The binder covers a strongly basic patch on a glutaredoxin-dependent arsenate reductase from Bacteroidota. The patch takes in a loop and helix near the N-terminus, rich in lysine and arginine, and a neighboring proline-rich turn. Structures and outcomes here are all computed, and none is measured.

The target sequence is: MVVYHNPKCRKSRAGLEYVRKHDPSATVVEYIREGISPEEVKKLISMLGIRPVELVRTQEDYYRENLKDTHPSDEEWYHILAENPRLIRRPVVVSNGKAVIADPPEKAGIFFNNQ

The starting antibody Fv is: VH: QVQLPESGPRLVKPSETLSLTCSVSGESITNDDHEWTWIRQHPGKGLEWIGNILNYGFTYYSPSLKTRLTISIDTSKNQFYLRLNSATAADTAVYYCARFLDPEELDSDDWEQGNVWGQGTTVTVSS VL: DIVMTQSPLSLPVTPGEPASISCRSSQSLFYEGGVTFLDWYLQKPGQSPQLLIYLASIRFSGVPDRFSGSGSGTYFTLKISRVEAEDVGVYYCMQDVTAPYTFGQGTKVEIK

Backbone model:
């Protein structure tokens, strides 16, 4: 399993803690520090099965100041989120081509309930 | 301005339940990444973290209090709550509720007040 | 549980003097991703605590630059370069790297 994680975010820490309780070998991508490409953003959104705007933290200053009165296309969203990764909701848990936003942490339970 | 007044009975008898309400104003309690927190301060002593709750009901509790402790949230009333069962004289303290921000929020200009604490309410556990 | 130990517990000062408060943790406060979850609070007389420093060394917005935090691992210091009368109160360090989140005993800074 892979967890897209922000160490400065309490919800991200809570989600990672939940995942590691069930899968201690889960690995972490610190997508803010390491960066994330528009193609990676597109893959995450596809695996999540959501519209791009549903991955956005609308409480961020960048969103309110630059985006709230706009209607970006899906492709524009992939670039916006890649250039501004603080906007991405976290943590995102990826397992076997499926993803979930583990907020609350129990949403990642879908990956563990069949064992 | 965000404010977090605490309310509830100021005198609790031993073995009864200590119950407090934190009423949040100036902000919706549904905001992300906020920790809705209870902290107490015993007479003449320092601060003790009791526990916290996130907007969707996930809780962390102090292990020493966990067996007697419930923290809950009602987003429709913009309130969160403390219940501490089987009160003893050792539970006499000033009780604070607080909104704690994570470092990502503290780094930004969005949250000028930062971590906000209530004024505190004194609860005495006595016959 | 991570035990937080402050020193000194009482610190009388004259306005204009420097002050230094130490905090030791029984375990490292380092979290993955290069962050250290150590905060400093000031509780002024008759008030609730207010945040001064977070992540060991970052001043919260609006906090005067005479306050500085330093340290890593298990040993941390809060310094006040020149104490002012408004700086009196009880200073607490706090860790929130792992539950239960814990405070130091407090350091009472007072004018003498």
């Amino acid at each position: 399993m892979v967890v897209y994680h922000n160490p400065k975010c309490r919800k991200s820490r809570a989600g990672l803690e939940y995942v590691r309780k069930h899968d201690p070998s889960a690995t972490v991508v610190e997508y803010i520090r390491e960066g994330i490409s528009p193609e990676e953003v597109k893959k995450l959104i596809s695996m999540l099965g959501i519209r791009p705007v549903e991955l956005v933290r609308t409480q961020e200053d960048y969103y309110r100041e630059n985006l709230k009165d706009t209607h970006p296309s899906d492709e524009e969203w992939y670039h916006i989120l890649a250039e501004n990764p603080r906007l991405i909701r976290r943590p995102v848990v990826v397992s076997n081509g499926k993803a979930v936003i583990a907020d609350p942490p129990e949403k990642a339970g879908i990956f563990f309930n069949n064992q | 301005q965000v404010q977090l007044p605490e309310s509830g009975p100021r005198l609790v008898k031993p073995s009864e339940t200590l119950s407090l309400t934190c009423s949040v104003s100036g902000e919706s309690i549904t905001n992300d990444d906020h920790e809705w927190t209870w902290i107490r301060q015993h007479p003449g002593k320092g601060l003790e973290w009791i526990g916290n709750i996130l907007n969707y009901g996930f809780t962390y509790y102090s292990p020493s209090l966990k067996t007697r402790l419930t923290i809950s949230i009602d987003t429709s009333k913009n309130q969160f709550y403390l219940r501490l069962n089987s009160a003893t004289a050792a539970d006499t303290a000033v009780y604070y509720c607080a909104r704690f921000l994570d470092p990502e929020e503290l780094d930004s200009d969005d949250w000028e007040q930062g971590n906000v604490w209530g004024q505190g309410t004194t609860v005495t556990v006595s016959s | 549980d991570i035990v937080m130990t402050q020193s000194p517990l009482s610190l009388p000062v004259t306005p204009g003097e420097p002050a230094s408060i130490s905090c030791r943790s029984s375990q490292s406060l380092f979290y993955e991703g290069g962050v250290t979850f150590l905060d400093w609070y000031l509780q002024k007389p008759g008030q609730s605590p207010q945040l001064l420093i977070y992540l060991a060394s970052i001043r919260f917005s609006g906090v005067p630059d005479r306050f500085s935090g330093s340290g890593s691992g298990t040993y941390f210091t809060l310094k006040i370069s020149r104490v002012e009368a408004e700086d009196v109160g009880v200073y607490y360090c706090m860790q929130d790297v792992t539950a239960p989140y814990t405070f130091g005993q407090g350091t009472k800074v007072e004018i003498k």

Numbering runs sequentially along each chain. Antibody residues are marked heavy or light, and unmarked residues belong to the target. Each mutant is compared with the parent sequence, the best design up to that point.

The first mutant is heavy D32S/L54I/Y56S. Heavy D32 in CDR-H1 grazes K11 and Q59, while in CDR-H2 heavy L54 has no stable contact and heavy Y56 rests on P104. Predicted affinity is about unchanged. Neither serine engages the target, but the isoleucine reaches K11, perhaps offsetting the lost ring.

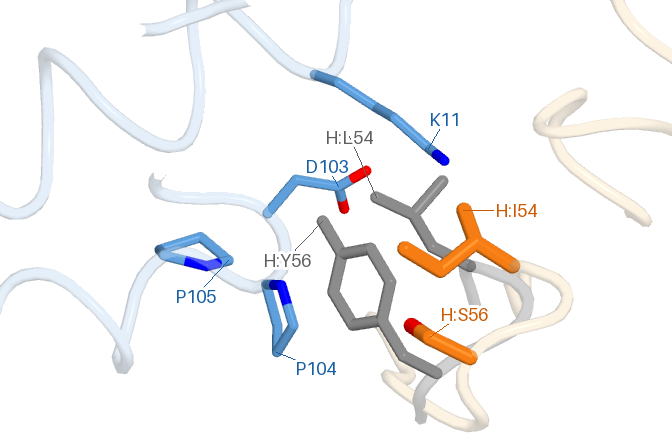
Heavy Y56S and L54I near K11 and P104, with old side chains gray, new ones orange and target residues blue. In every panel, a dashed line is a polar contact in that particular model; the text goes by what most predictions agree on, which may be fewer bonds.

Heavy D33N/D109L replaces an aspartate paired with R57 and a CDR-H3 aspartate with no lasting contact. The mutant performs much like the parent sequence in silico. The asparagine only brushes K11 and R57 and the leucine stays free, so that salt bridge seems dispensable.

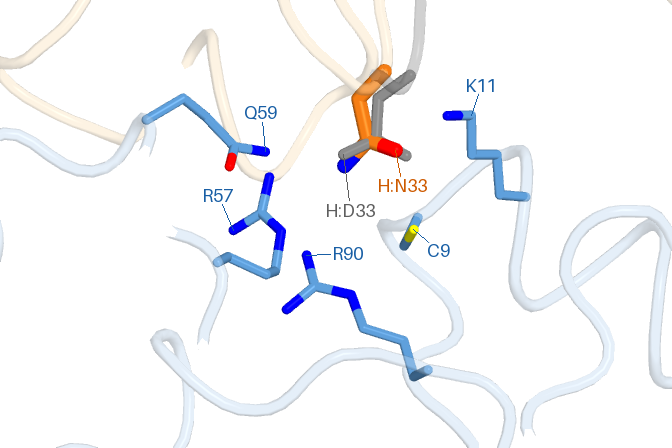
Heavy D33N with K11, R57 and Q59.

In heavy Y56F/D107Y, the tyrosine on P104 loses its hydroxyl, and an aspartate paired with K8 turns aromatic. This mutant is predicted to bind far more weakly. The phenylalanine shifts to K11, and the new tyrosine hardly meets K8. Both old contacts go, but that alone doesn't explain so large a drop.

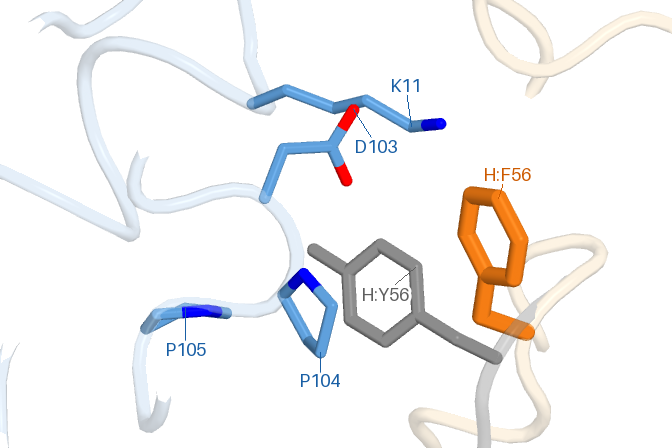
Heavy Y56F among K11, D103, P104 and P105.

Heavy L54F/Y56N enlarges the unengaged leucine and shrinks the tyrosine on P104. Predicted affinity rises, and this becomes the parent sequence. Heavy F54 lies against R10 and K11, while heavy N56 keeps P104 and hydrogen-bonds to D103. A ring plausibly suits the long hydrocarbon stems of basic residues, and an amide suits a carboxylate, though the credit can't be divided. Heavy D107 loses its K8 salt bridge here too, so that pair looks optional.

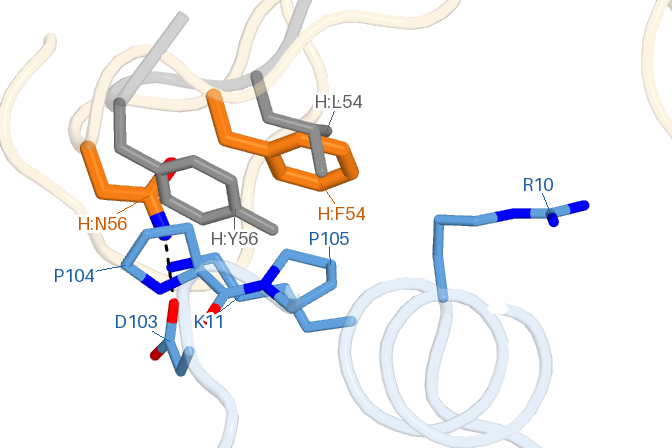
Heavy Y56N and L54F beside R10, K11, D103 and P104.

Heavy F54D/Y60L with light E32D alters the ring on R10 and K11, a tyrosine that touches A14 and hydrogen-bonds to E17, and a CDR-L1 glutamate paired with R20. The mutant underperforms badly in silico. Light D32 still pairs with R20, but heavy L60 loses touch. Heavy D54 forms a salt bridge with K11 yet leaves R10 and sits near the acidic D103, which may cost more than the bridge earns.

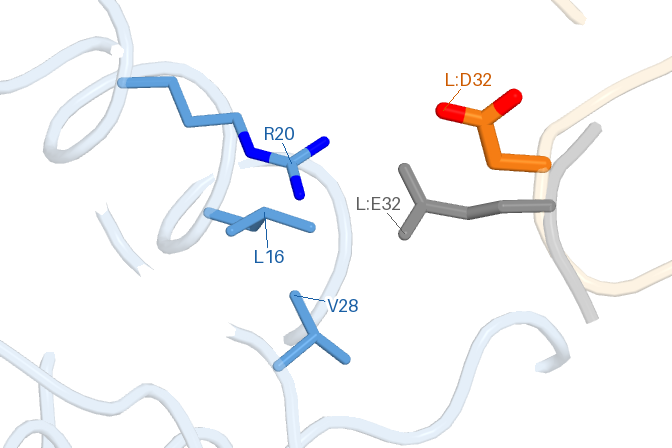
Light E32D with L16, R20 and V28.

Heavy Y60P with light T98V changes the same tyrosine and a CDR-L3 threonine that skims E17. Predicted affinity falls. Neither new residue holds a contact, and heavy N55 and N56 lose their hold on K11 and P104, so the proline may be disturbing CDR-H2.

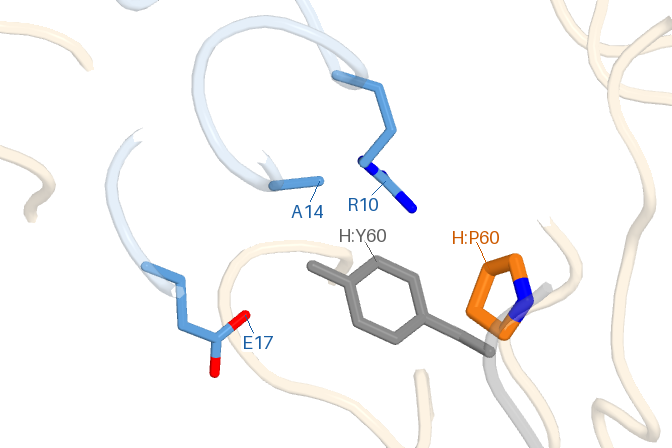
Heavy Y60P near R10, A14 and E17.

Heavy F54L with light Y31Q restores the original leucine and replaces a CDR-L1 tyrosine that hydrogen-bonds to H5 and nestles against H5, P7 and R13. The pair is expected to hurt a great deal. The leucine keeps only K11, and the glutamine finds no steady partner. Losing either ring could contribute.

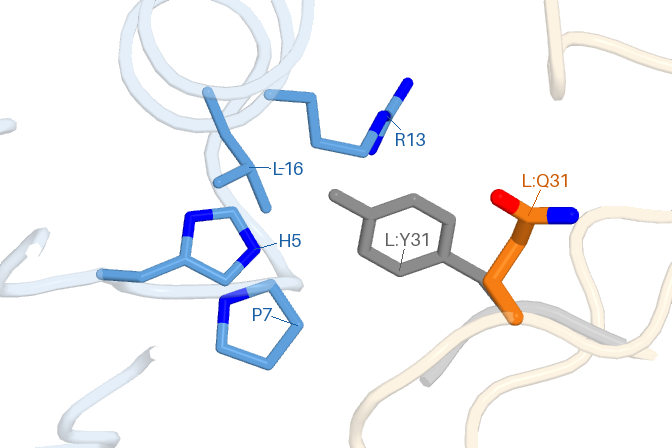
Light Y31Q with H5, P7, R13 and L16.

Heavy D102E with light Y31I/V97T changes that tyrosine again, plus a valine grazing R10 and R13 and a CDR-H3 aspartate that touches K8 and C9 and hydrogen-bonds to the R10 backbone. Predicted affinity drops sharply. The glutamate keeps C9 and the backbone bond but loses K8, and the threonine just skims R13. The isoleucine retains only R13, hinting that H5 and P7 matter.

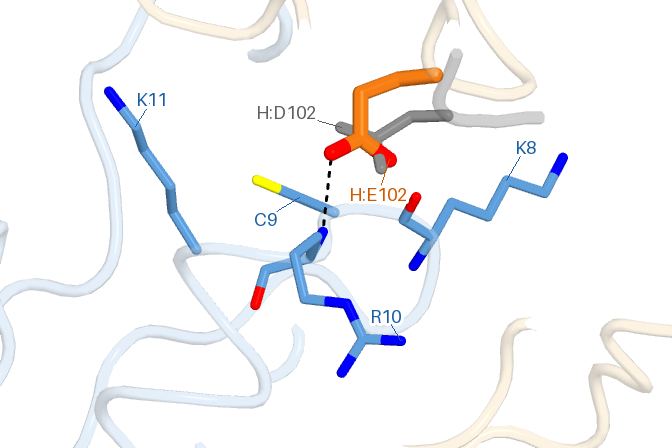
Heavy D102E beside K8, C9, R10 and K11.

Light Y31F/T98D removes just the hydroxyl from the tyrosine at H5, P7 and R13, and puts an acid in place of the threonine by E17. The mutant is predicted to bind much more weakly. The ring now meets R13 and L16, having left H5 and P7, which suggests the hydroxyl positions it. Repulsion between light D98 and E17 could also be responsible.

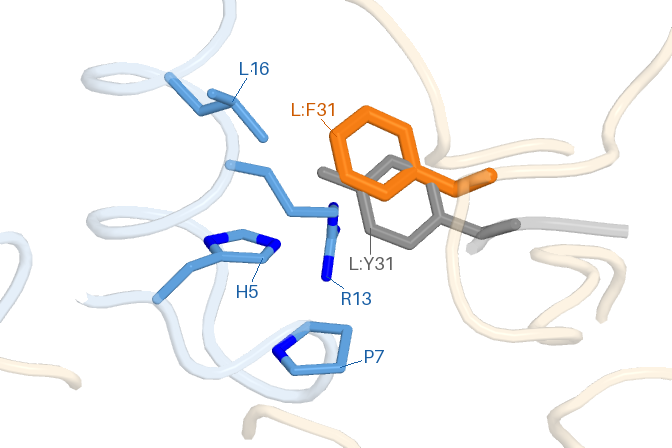
Light Y31F among H5, P7, R13 and L16.

Heavy Y60L with light F37I swaps out the tyrosine at A14 and E17 and a CDR-L1 phenylalanine lying on R13. Predicted affinity holds about level. The isoleucine still covers R13, while the leucine again makes no lasting contact. Heavy Y60 therefore seems replaceable, so its earlier mutants probably suffered from the proline or the accompanying edits.

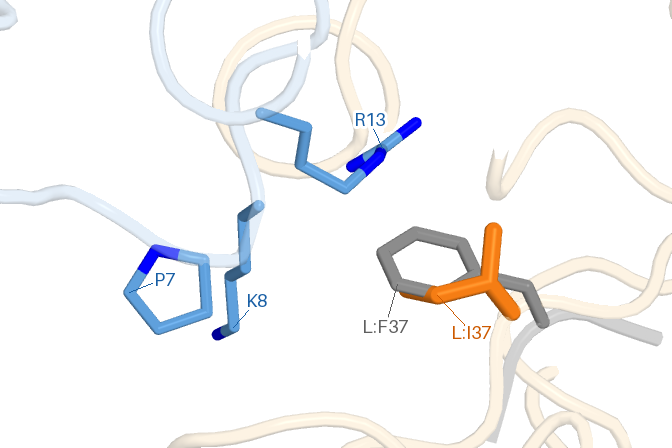
Light F37I with P7, K8 and R13.

Heavy F54Y with light F37M adds a hydroxyl to the ring on R10 and K11 and makes the side chain on R13 flexible. This mutant underperforms in silico. The methionine keeps R13, but the tyrosine holds only K11, and heavy N56 lets go of D103 and P104. The hydroxyl may fit poorly, though neither edit is tested alone.

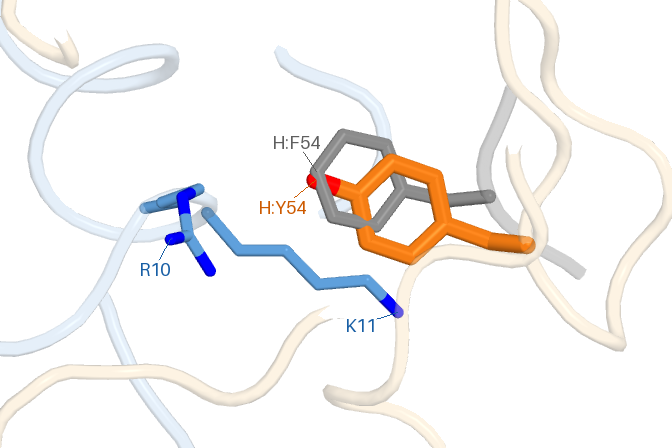
Heavy F54Y next to R10 and K11.

Heavy D32Y/P103Y replaces an aspartate that has a backbone hydrogen bond with K11 and a CDR-H3 proline resting on K8. Predicted affinity falls. The tyrosines settle on Q59 and K8 respectively, while heavy F54 slips off R10 and heavy D33 trades R57 and Q59 for K11. The added bulk may displace the loops.

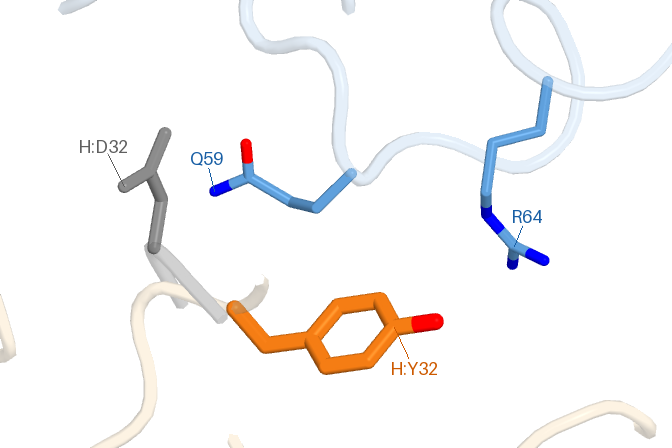
Heavy D32Y near Q59 and R64, with the old binder laid onto the new pose.

Heavy F58Y with light Y31T/V97I changes a CDR-H2 phenylalanine on A14 and P105, the tyrosine at H5, P7 and R13, and the valine near R10 and R13. The mutant is predicted to bind far more weakly. Heavy Y58 sits on P104 and P105, the isoleucine brushes R13, and the threonine scarcely reaches P7 and R13. Given the earlier mutants, losing light Y31 is the likeliest cause.

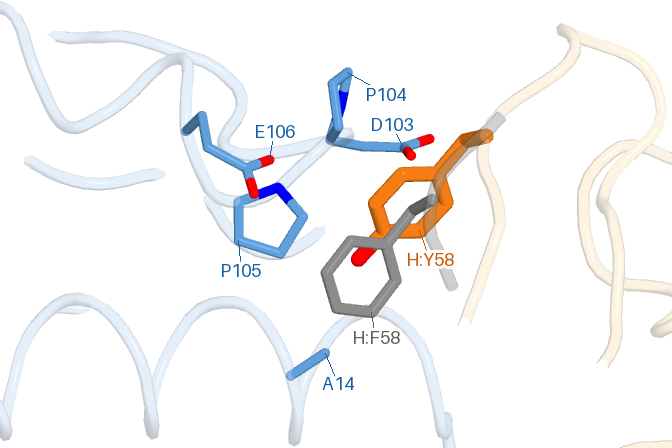
Heavy F58Y with A14, P104, P105 and E106.

Heavy E35S/F58Y/L101S combines the same change at A14 and P105 with serines in place of a CDR-H1 glutamate now only grazing R10 and an unengaged CDR-H3 leucine. Predicted affinity rises, and all three edits are kept. Heavy Y58 extends its contacts to E106, and heavy S35 stays marginal. Heavy S101 makes a backbone hydrogen bond with R10, and heavy D102 gains a salt bridge to it. Smaller neighbors may let that arginine settle in, although no edit is isolated.

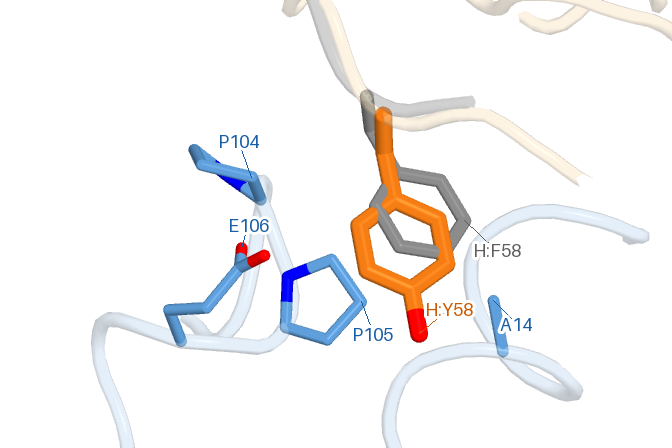
Heavy F58Y against A14, P105 and E106.

This mutant is the best overall. It carries heavy E35S/L54F/Y56N/F58Y/L101S and is predicted to bind far more tightly than the starting antibody, with a confidently modelled interface.

Its sequence is: VH: QVQLPESGPRLVKPSETLSLTCSVSGESITNDDHSWTWIRQHPGKGLEWIGNIFNNGYTYYSPSLKTRLTISIDTSKNQFYLRLNSATAADTAVYYCARFSDPEELDSDDWEQGNVWGQGTTVTVSS VL: DIVMTQSPLSLPVTPGEPASISCRSSQSLFYEGGVTFLDWYLQKPGQSPQLLIYLASIRFSGVPDRFSGSGSGTYFTLKISRVEAEDVGVYYCMQDVTAPYTFGQGTKVEIK

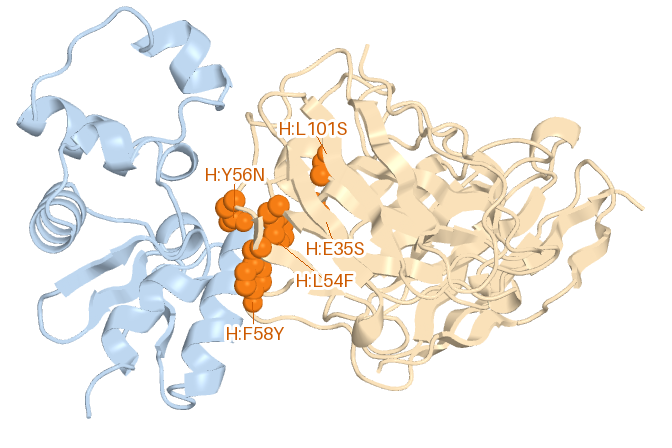
The whole final complex, with the target pale blue, the binder pale orange and side chains that differ from the start as orange spheres.

For this target, the predictions favor aromatic rings against the basic side chains, with acids placed around them. Keep tyrosine at light 31 for H5, P7 and R13, since every mutant replacing it does far worse in silico, albeit always alongside other edits. The favored CDR-H2 has phenylalanine at heavy 54 over R10 and K11, asparagine at heavy 56 for D103, and an aromatic at heavy 58 on P105. R10 is served by small residues at heavy 35 and 101, with aspartates at heavy 102 and light 96. Heavy E104 pairs with R86 and R90, though it is never varied.

Heavy 33, heavy 60 and light 37 appear to tolerate some change. The predictions argue against new acids near D103 or E17, proline at heavy 60, and bulky rings at heavy 32 and 103 together.